# Side-chain replacements in a minibinder against RimM

A phenylalanine in a loop, near a strand bearing valine, leucine and proline, marked the surface examined on the ribosome maturation factor RimM. The binder was a helical miniprotein of 64 residues. All structures were predicted, and the effect of each replacement was inferred from computation rather than measured.

Target sequence: MKKEDLVKLAFVAHPHGIKGEAEIRLINDNPEESILDDEMKVWLFPSSPKSKIKTTGEEWTIAKIRFGNKVICQFEGIKDRTHLESLIPFEIYLDRESFPEPEDDEIYLVDLVDMDVVNQEGVKVGKLESFSDNGMQYLFDVRMDTGEVVTLPYVDAFFPEIDMEEKKITMIMPEYTE

Starting binder: PSLLRRFFESAAEQMMEEGPSERDGEALKQFYNYNSKRGRLSDDDKRFMEETIREYLRKVREAR

Folding the sequences together gives this model.
């Protein structure tokens, strides 16, 4: 399983307690939007040379995860703090095919990557290359068919409509006058 | 003007036309901050965007 085929969901740098539990930092900082759950098989990748996790990744199972003021996870096979400390820091990844079906109003932003970006008239002008979260708003990196990348906030003034059925993202294109 | 400047101008004009808001002012600031940090804006574009954001936020305050 190649890392580039997986979706990063969380970062882990701190143990919790003495029995091998870990504090999880979710990428989107919203536990209600997290798809992590008990008994899920996930991929762990080291984020530092100090981690004993193989750089090619390791498959681990979440024994239990709970969402409170902190997100706390126990992995199968990790029994104490010393063992966990040998593995941190690491990142948690999941195969997209393992995501639950989105609810009717829900859009997974990872599903928008590689969709066509069209102008207000439906004409293709580029593709969504990637997105990021700066803590306040999502930012979309659009690769224009002309070759450049433009990074725009995900707000209605730039992206008024997403059509998941047609796989099109509408982007407001500037007009020239004069 | 650069493509990024054209996107900025178009969005700022639309946002002003629809009525100034703090949310849209923040979107303009995020546009500027993100692209500036990545070296995508000329000094002239930076000055233009900073002035436009300042004027936009002034109008947000006036609309209260």
């Amino acid at each position: 399983m190649k890392k580039e085929d997986l979706v990063k969901l969380a970062f882990v740098a701190h143990p919790h307690g003495i029995k091998g539990e870990a504090e999880i930092r979710l990428i989107n900082d919203n536990p209600e939007e997290s798809i992590l759950d008990d008994e899920m098989k996930v991929w762990l990748f080291p984020s530092s040379p100090k981690s004993k996790i193989k750089t090619t990744g390791e498959e681990w199972t979440i024994a239990k995860i709970r969402f409170g003021n902190k997100v706390i996870c126990q992995f199968e096979g990790i029994k104490d703090r010393t063992h966990l400390e040998s593995l941190i820091p690491f990142e948690i990844y999941l195969d997209r095919e393992s995501f639950p079906e989105p609810e009717d109003d829900e859009i997974y932003l990872v599903d928008l990557v590689d969709m066509d970006v069209v102008n207000q008239e439906g004409v293709k002008v580029g593709k969504l290359e990637s997105f990021s979260d700066n803590g306040m708003q999502y930012l979309f990196d659009v690769r224009m068919d002309t070759g450049e990348v433009v990074t725009l906030p995900y707000v209605d003034a730039f992206f008024p409509e997403i059509d998941m059925e047609e796989k099109k993202i509408t982007m407001i294109m500037p007009e020239y006058t004069e | 003007p650069s493509l990024l400047r054209r996107f900025f101008e178009s969005a700022a004009e639309q946002m002003m036309e629809e009525g100034p808001s703090e949310r849209d002012g923040e979107a303009l600031k995020q546009f500027y901050n993100y692209n500036s940090k990545r070296g995508r804006l000329s000094d002239d574009d930076k000055r233009f965007m900073e002035e436009t954001i300042r004027e936009y936020l002034r109008k947000v305050r006036e609309a209260r």

The starting design, which had no reliable placement on RimM, served as the first baseline, the best design so far. Below, residues numbered above 100 belong to the target, including that phenylalanine, Phe158, and the rest belong to the binder.

## Leu3 to Tyr

Leu3, in helix 1, had no dependable contacts when it was replaced by the larger, aromatic tyrosine. The result was a predicted loss, and leucine stayed. The candidate's placement was also uncertain, so contacts could not explain the difference.

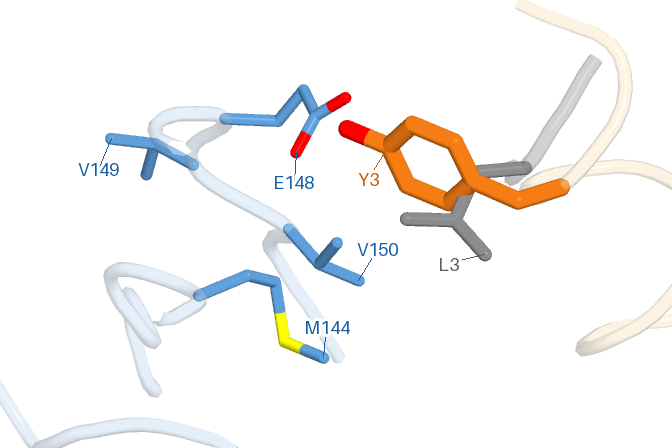
Leu3 to Tyr near target Met144, Glu148 and Val150, with the old side chain gray, the new one orange and target residues blue. Each close-up shows one of several predicted models, with close polar atoms joined by dashes; the text follows the consensus of the predictions, so the two can differ.

## Ser10 to Asn

Ser10, also in helix 1 and without assignable partners, became asparagine. This candidate was predicted to bind better and became the baseline. The binder now took a definite position, with Asn10 against target Pro174. The longer side chain may have reached a proline ring that serine could not.

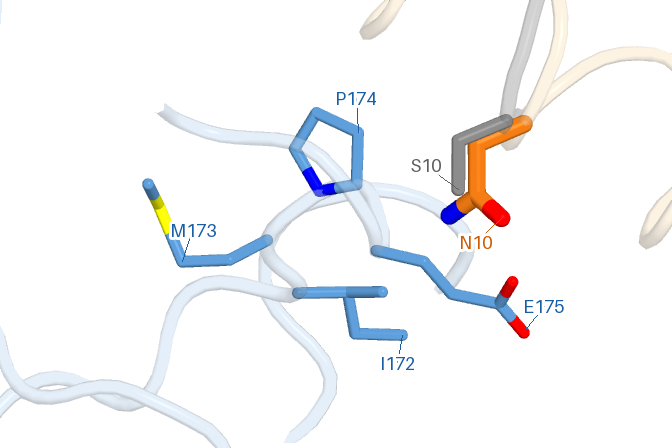
Ser10 to Asn beside target Ile172, Met173, Pro174 and Glu175.

## Leu3 to Thr and Arg6 to Gln

Threonine replaced Leu3, which lay against target Glu148 and Val150. Glutamine replaced Arg6, which touched Pro174, Tyr176 and Thr177 and hydrogen-bonded to the Tyr176 backbone. The pair was computed to be strongly unfavorable and was dropped. The binder lost its defined position, perhaps because threonine offered Val150 less nonpolar surface, though neither replacement was tested alone.

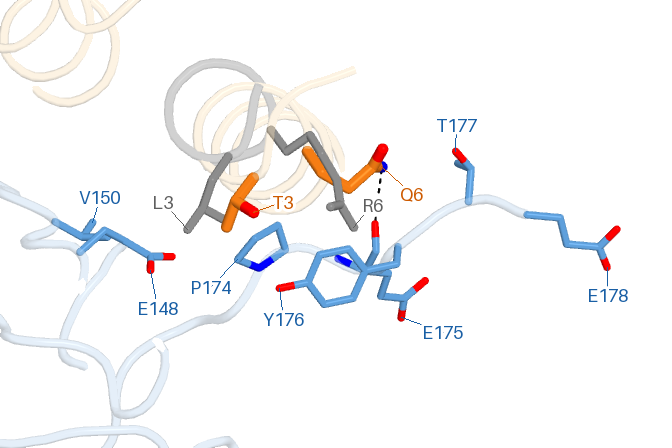
Leu3 to Thr and Arg6 to Gln, with target Glu148, Val150 and Pro174 through Glu178.

## Arg6 to His and Asn35 to Pro

Arg6, with those same contacts, became histidine, while Asn35 in helix 2, which grazed target Thr151, became proline. A large predicted loss left the baseline unchanged. No reliable complex emerged. Proline lacks the backbone NH that a helix uses for hydrogen bonding and was a plausible cause, but histidine may have contributed.

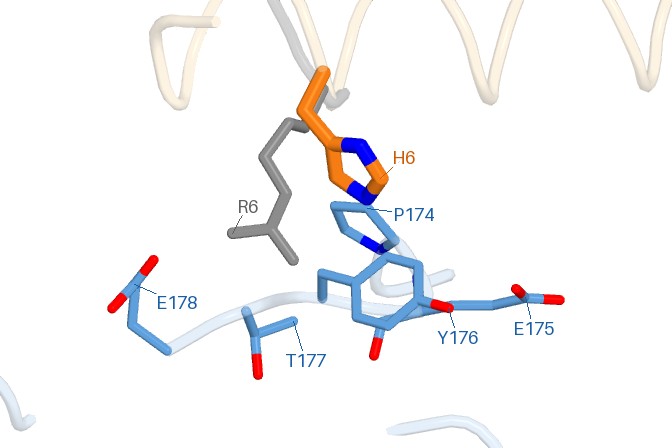
Arg6 to His, laid onto the earlier design's pose, near target Pro174, Tyr176 and Thr177.

## Glu17 to Ala and Arg23 to Tyr

Alanine replaced Glu17, a helix 1 residue with no lasting target contact, and tyrosine replaced Arg23 in helix 2, which made a backbone hydrogen bond to target Gln137. Together they were predicted to strengthen binding, and both were carried forward. Tyr23 kept the bond and also rested against Gln137 and Val155. Added packing by its ring was a likely reason, although the share due to Ala17 remained unknown.

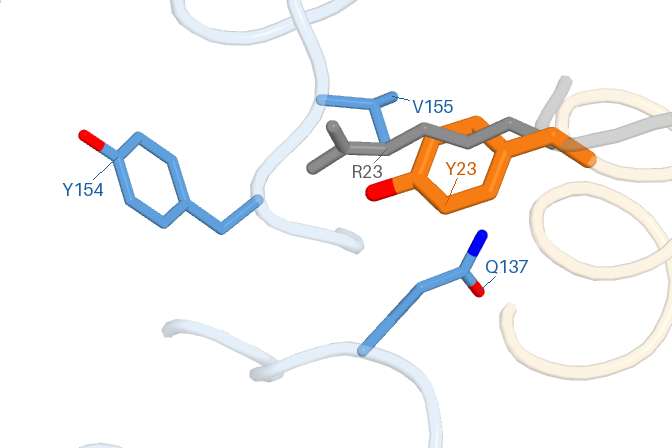
Arg23 to Tyr with target Gln137, Tyr154 and Val155.

## Phe31 to Tyr

Phe31 in helix 2, nestled against target Leu152, Pro153 and Phe158, gained a hydroxyl by becoming tyrosine. The candidate was predicted to bind far worse and was set aside. It could no longer be placed with confidence. These nonpolar neighbors probably offered the hydroxyl neither room nor a hydrogen-bond partner.

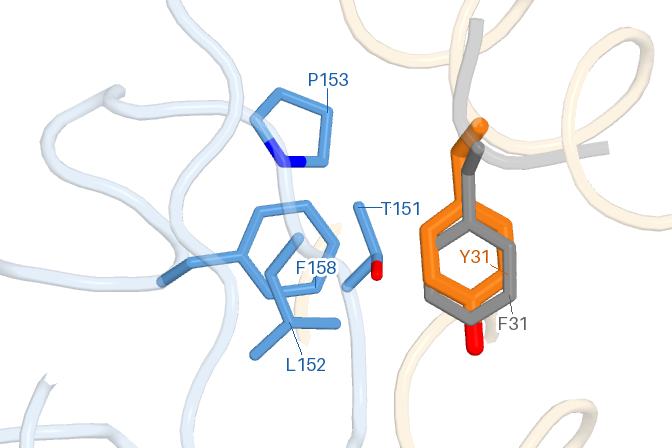
Phe31 to Tyr among target Thr151, Leu152, Pro153 and Phe158.

## Phe7 to Tyr

The same replacement was made at Phe7 in helix 1, whose ring contacted target Val150, Leu152, Phe158, Met171, Met173 and Pro174. The predicted loss was large, so phenylalanine remained. The binding arrangement became uncertain, plausibly because burying a hydroxyl in this hydrophobic pocket would strip it of water without compensation.

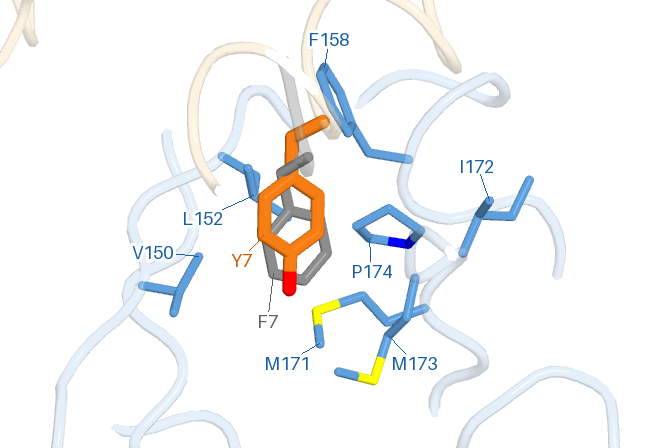
Phe7 to Tyr among target Val150, Leu152, Phe158, Met171, Met173 and Pro174.

## Asn35 to Gln

Asn35, which in this baseline hydrogen-bonded to the backbone of target Thr151, was lengthened to glutamine. Predicted binding was about the same, and asparagine was retained. Gln35 made the same bond, suggesting that either amide could serve. Binder Leu4 lost its contact with Val150 and binder Arg40 its hydrogen bond to Thr151, at no evident cost.

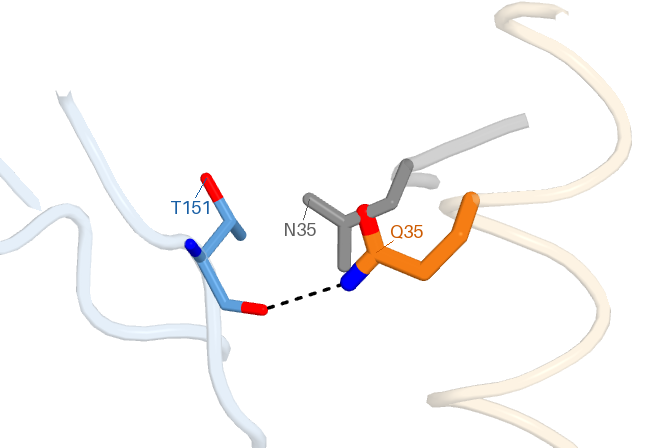
Asn35 to Gln beside target Thr151.

## Phe7 to Tyr and Arg38 to Ile

Tyrosine again replaced Phe7 in its hydrophobic pocket, now with isoleucine replacing Arg38, a helix 2 residue without a consistent partner. The combination was predicted to weaken binding greatly and was rejected. Tyr7 kept some pocket contacts but missed Phe158 and Met171. Leu4 also left Val150, and Asn35 and Arg40 lost their bonds to Thr151. Given its effect alone, the tyrosine could have accounted for the result.

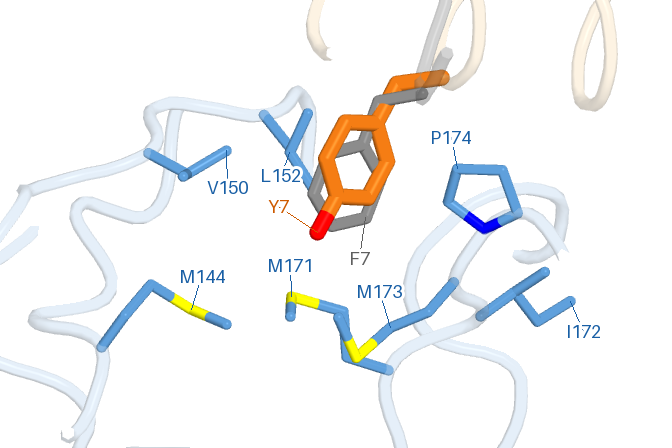
Phe7 to Tyr with target Val150, Leu152, Met171, Met173 and Pro174.

## Leu4 to Ala and Tyr34 to Leu

Leu4 in helix 1, which touched target Val150, became alanine, and Tyr34 in helix 2, which lay across Asn134, Leu139 and Thr151, became leucine. This pairing was computed to be highly unfavorable and was not kept. The binder had no dependable position. Trimming both helices may have removed too much packing, but the two effects could not be separated.

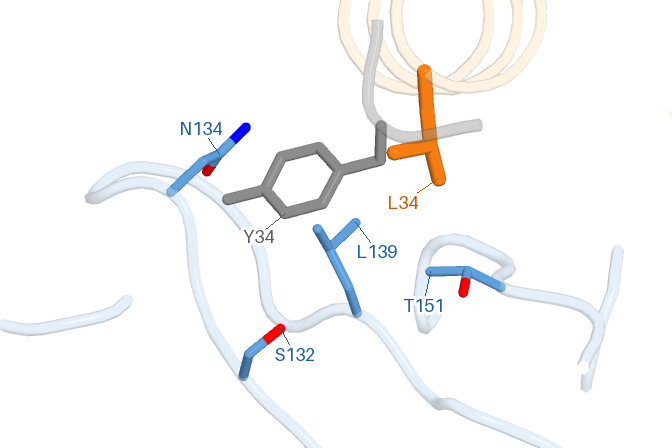
Tyr34 to Leu near target Ser132, Asn134, Leu139 and Thr151.

## Arg6 to Ala

Arg6, by now resting on target Pro174 and Tyr176 without its earlier hydrogen bond, was shortened to alanine. The prediction hardly moved, and the baseline stood. Ala6 touched the same residues, which suggested that the charged end of arginine added little.

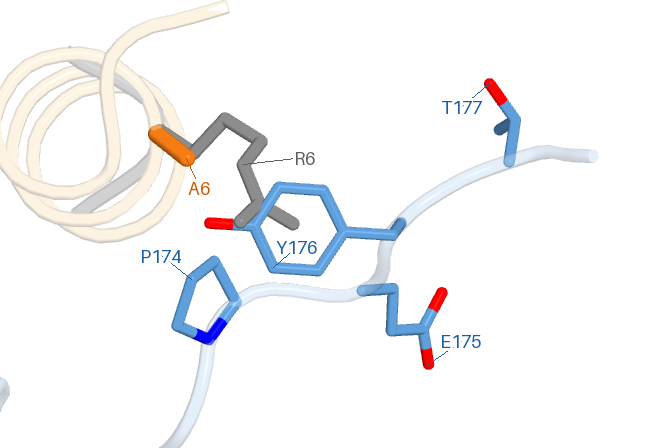
Arg6 to Ala alongside target Pro174 through Thr177.

## Asn10 to Tyr

Tyrosine replaced Asn10, which only brushed target Ile172, Met173 and Pro174 in this baseline. A steep predicted loss followed, and asparagine stayed. The complex was no longer well defined. Since asparagine had also outperformed serine, the position seemed to suit a medium-sized side chain, with a ring probably crowding the target loop.

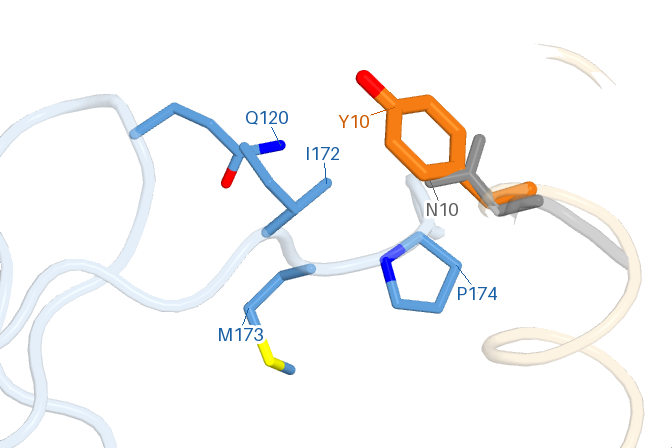
Asn10 to Tyr near target Gln120, Ile172, Met173 and Pro174.

## Tyr34 to Val

Tyr34, still lying on target Asn134, Leu139 and Thr151, became the smaller, branched valine. The replacement brought a predicted gain and entered the baseline. Val34 kept the Leu139 and Thr151 contacts, while binder Arg38 gained a salt bridge with Asp141 and a hydrogen bond to Thr151. Removing the ring may have let this arginine, a helical turn away, approach the target. The earlier leucine was also smaller than tyrosine, but its pairing with Ala4 prevented a clean comparison.

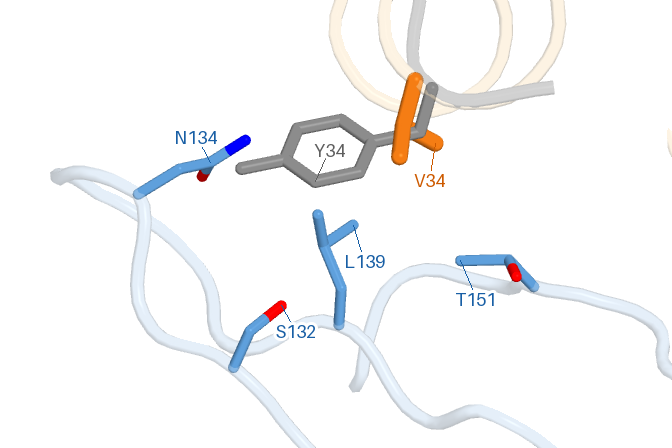
Tyr34 to Val with target Ser132, Asn134, Leu139 and Thr151.

## Arg6 to Ala and Gln30 to Ala

Alanine replaced both Arg6, now touching only target Pro174, and Gln30 in helix 2, which hydrogen-bonded to Asn134. The pair was computed to be roughly neutral and was not adopted. Ala6 still met Pro174, while Ala30 merely skimmed Asn134, Gln137 and Leu139. The lost hydrogen bond was apparently worth little, as is common where water can substitute.

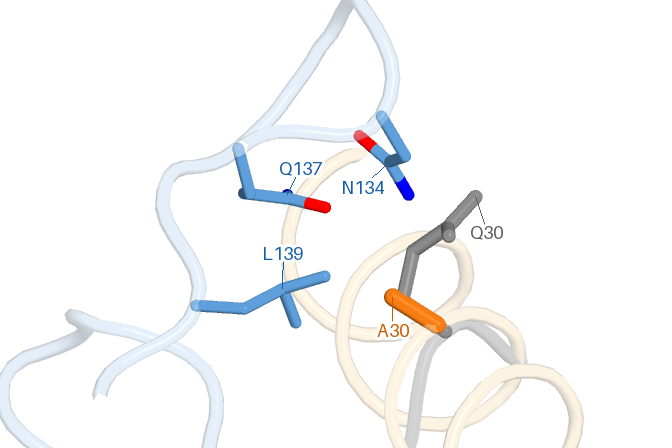
Gln30 to Ala near target Asn134, Gln137 and Leu139.

## Arg6 to Ala with Val34 in place

Arg6, in contact with target Pro174, was replaced by alanine alone in the newer baseline. This candidate was predicted to bind about equally well, and arginine remained. Ala6 lay against Pro174 and Tyr176, again implying that a short side chain sufficed.

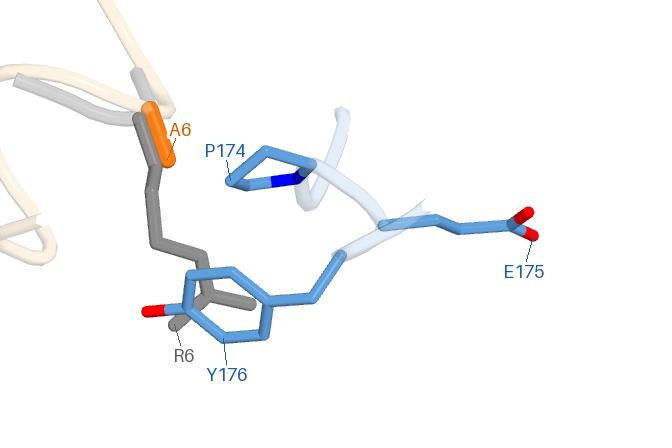
Arg6 to Ala beside target Pro174, Glu175 and Tyr176.

## Ala27 to Gly

Ala27 in helix 2, tucked against target Pro153 and Val155, became glycine. Removing its methyl group was predicted to weaken binding sharply, so alanine was kept. Gly27 made only glancing contact with Gln137 and Pro153, and binder Gln14 lost its contact with Ala157. Both a packing gap and glycine's tendency to loosen helices could have contributed.

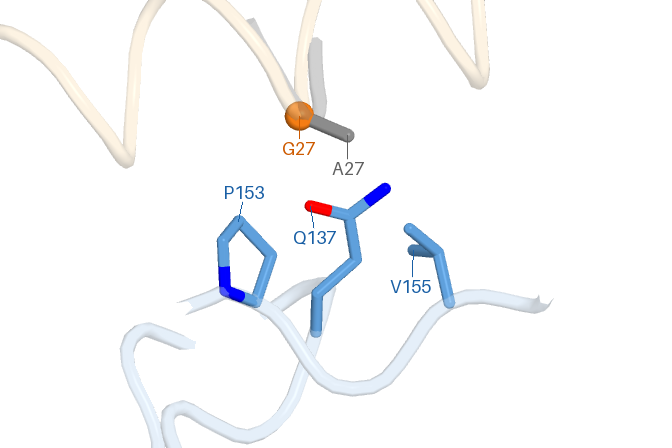
Ala27 to Gly with target Gln137, Pro153 and Val155.

## Phe7 to Arg

Arginine replaced Phe7, which sat among target Val150, Leu152, Phe158, Met171, Met173 and Pro174. The candidate was predicted to bind much worse and was discarded. No trustworthy placement remained. A pocket that disfavored a hydroxyl was probably also a poor home for a charge.

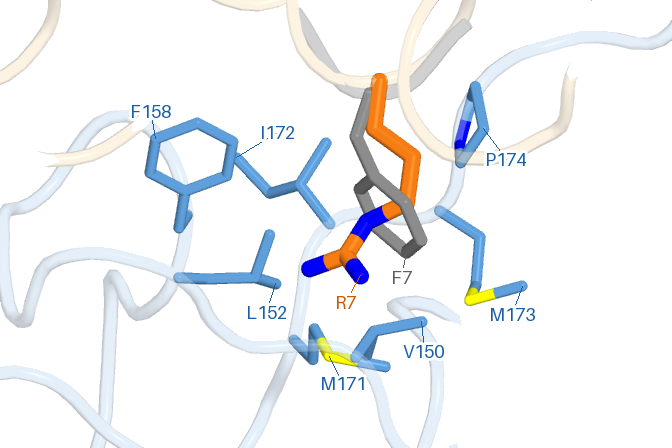
Phe7 to Arg, laid onto the earlier design's pose, among target Val150, Leu152, Phe158, Met171 and Met173.

## The resulting design and what RimM favored

The best design carried Ser10 to Asn, Glu17 to Ala, Arg23 to Tyr and Tyr34 to Val. It had a confidently modelled interface and was predicted to bind far better than the start.

Final binder: PSLLRRFFENAAEQMMAEGPSEYDGEALKQFYNVNSKRGRLSDDDKRFMEETIREYLRKVREAR

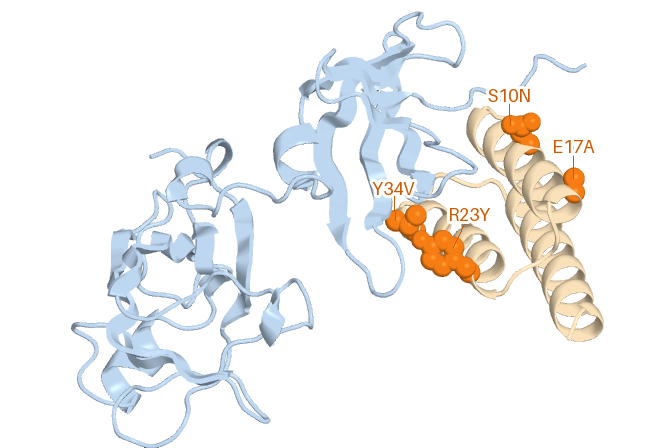
The whole final complex, with the target pale blue, the binder pale orange and side chains that differ from the start as orange spheres.

The predictions favored a nonpolar core on the binder: Phe7 in the pocket lined by target Val150, Leu152, Phe158, Met171 and Met173, Phe31 against Leu152, Pro153 and Phe158, and the Ala27 methyl against Pro153 and Val155. Leu3 and Leu4 covered Val150 and seemed worth keeping, though the evidence in a defined complex came only from paired replacements.

Around that core, they favored a medium-sized asparagine at binder position 10 and a compact valine at 34, with Arg38 reaching target Asp141. Tyrosine at 23 was favored in company with Ala17. Either amide served at 35, and positions 6 and 30 tolerated alanine.

The predictions argued against a hydroxyl on either core phenylalanine, a charge at 7, a bulky ring at 10, glycine at 27 and, less certainly, proline within helix 2.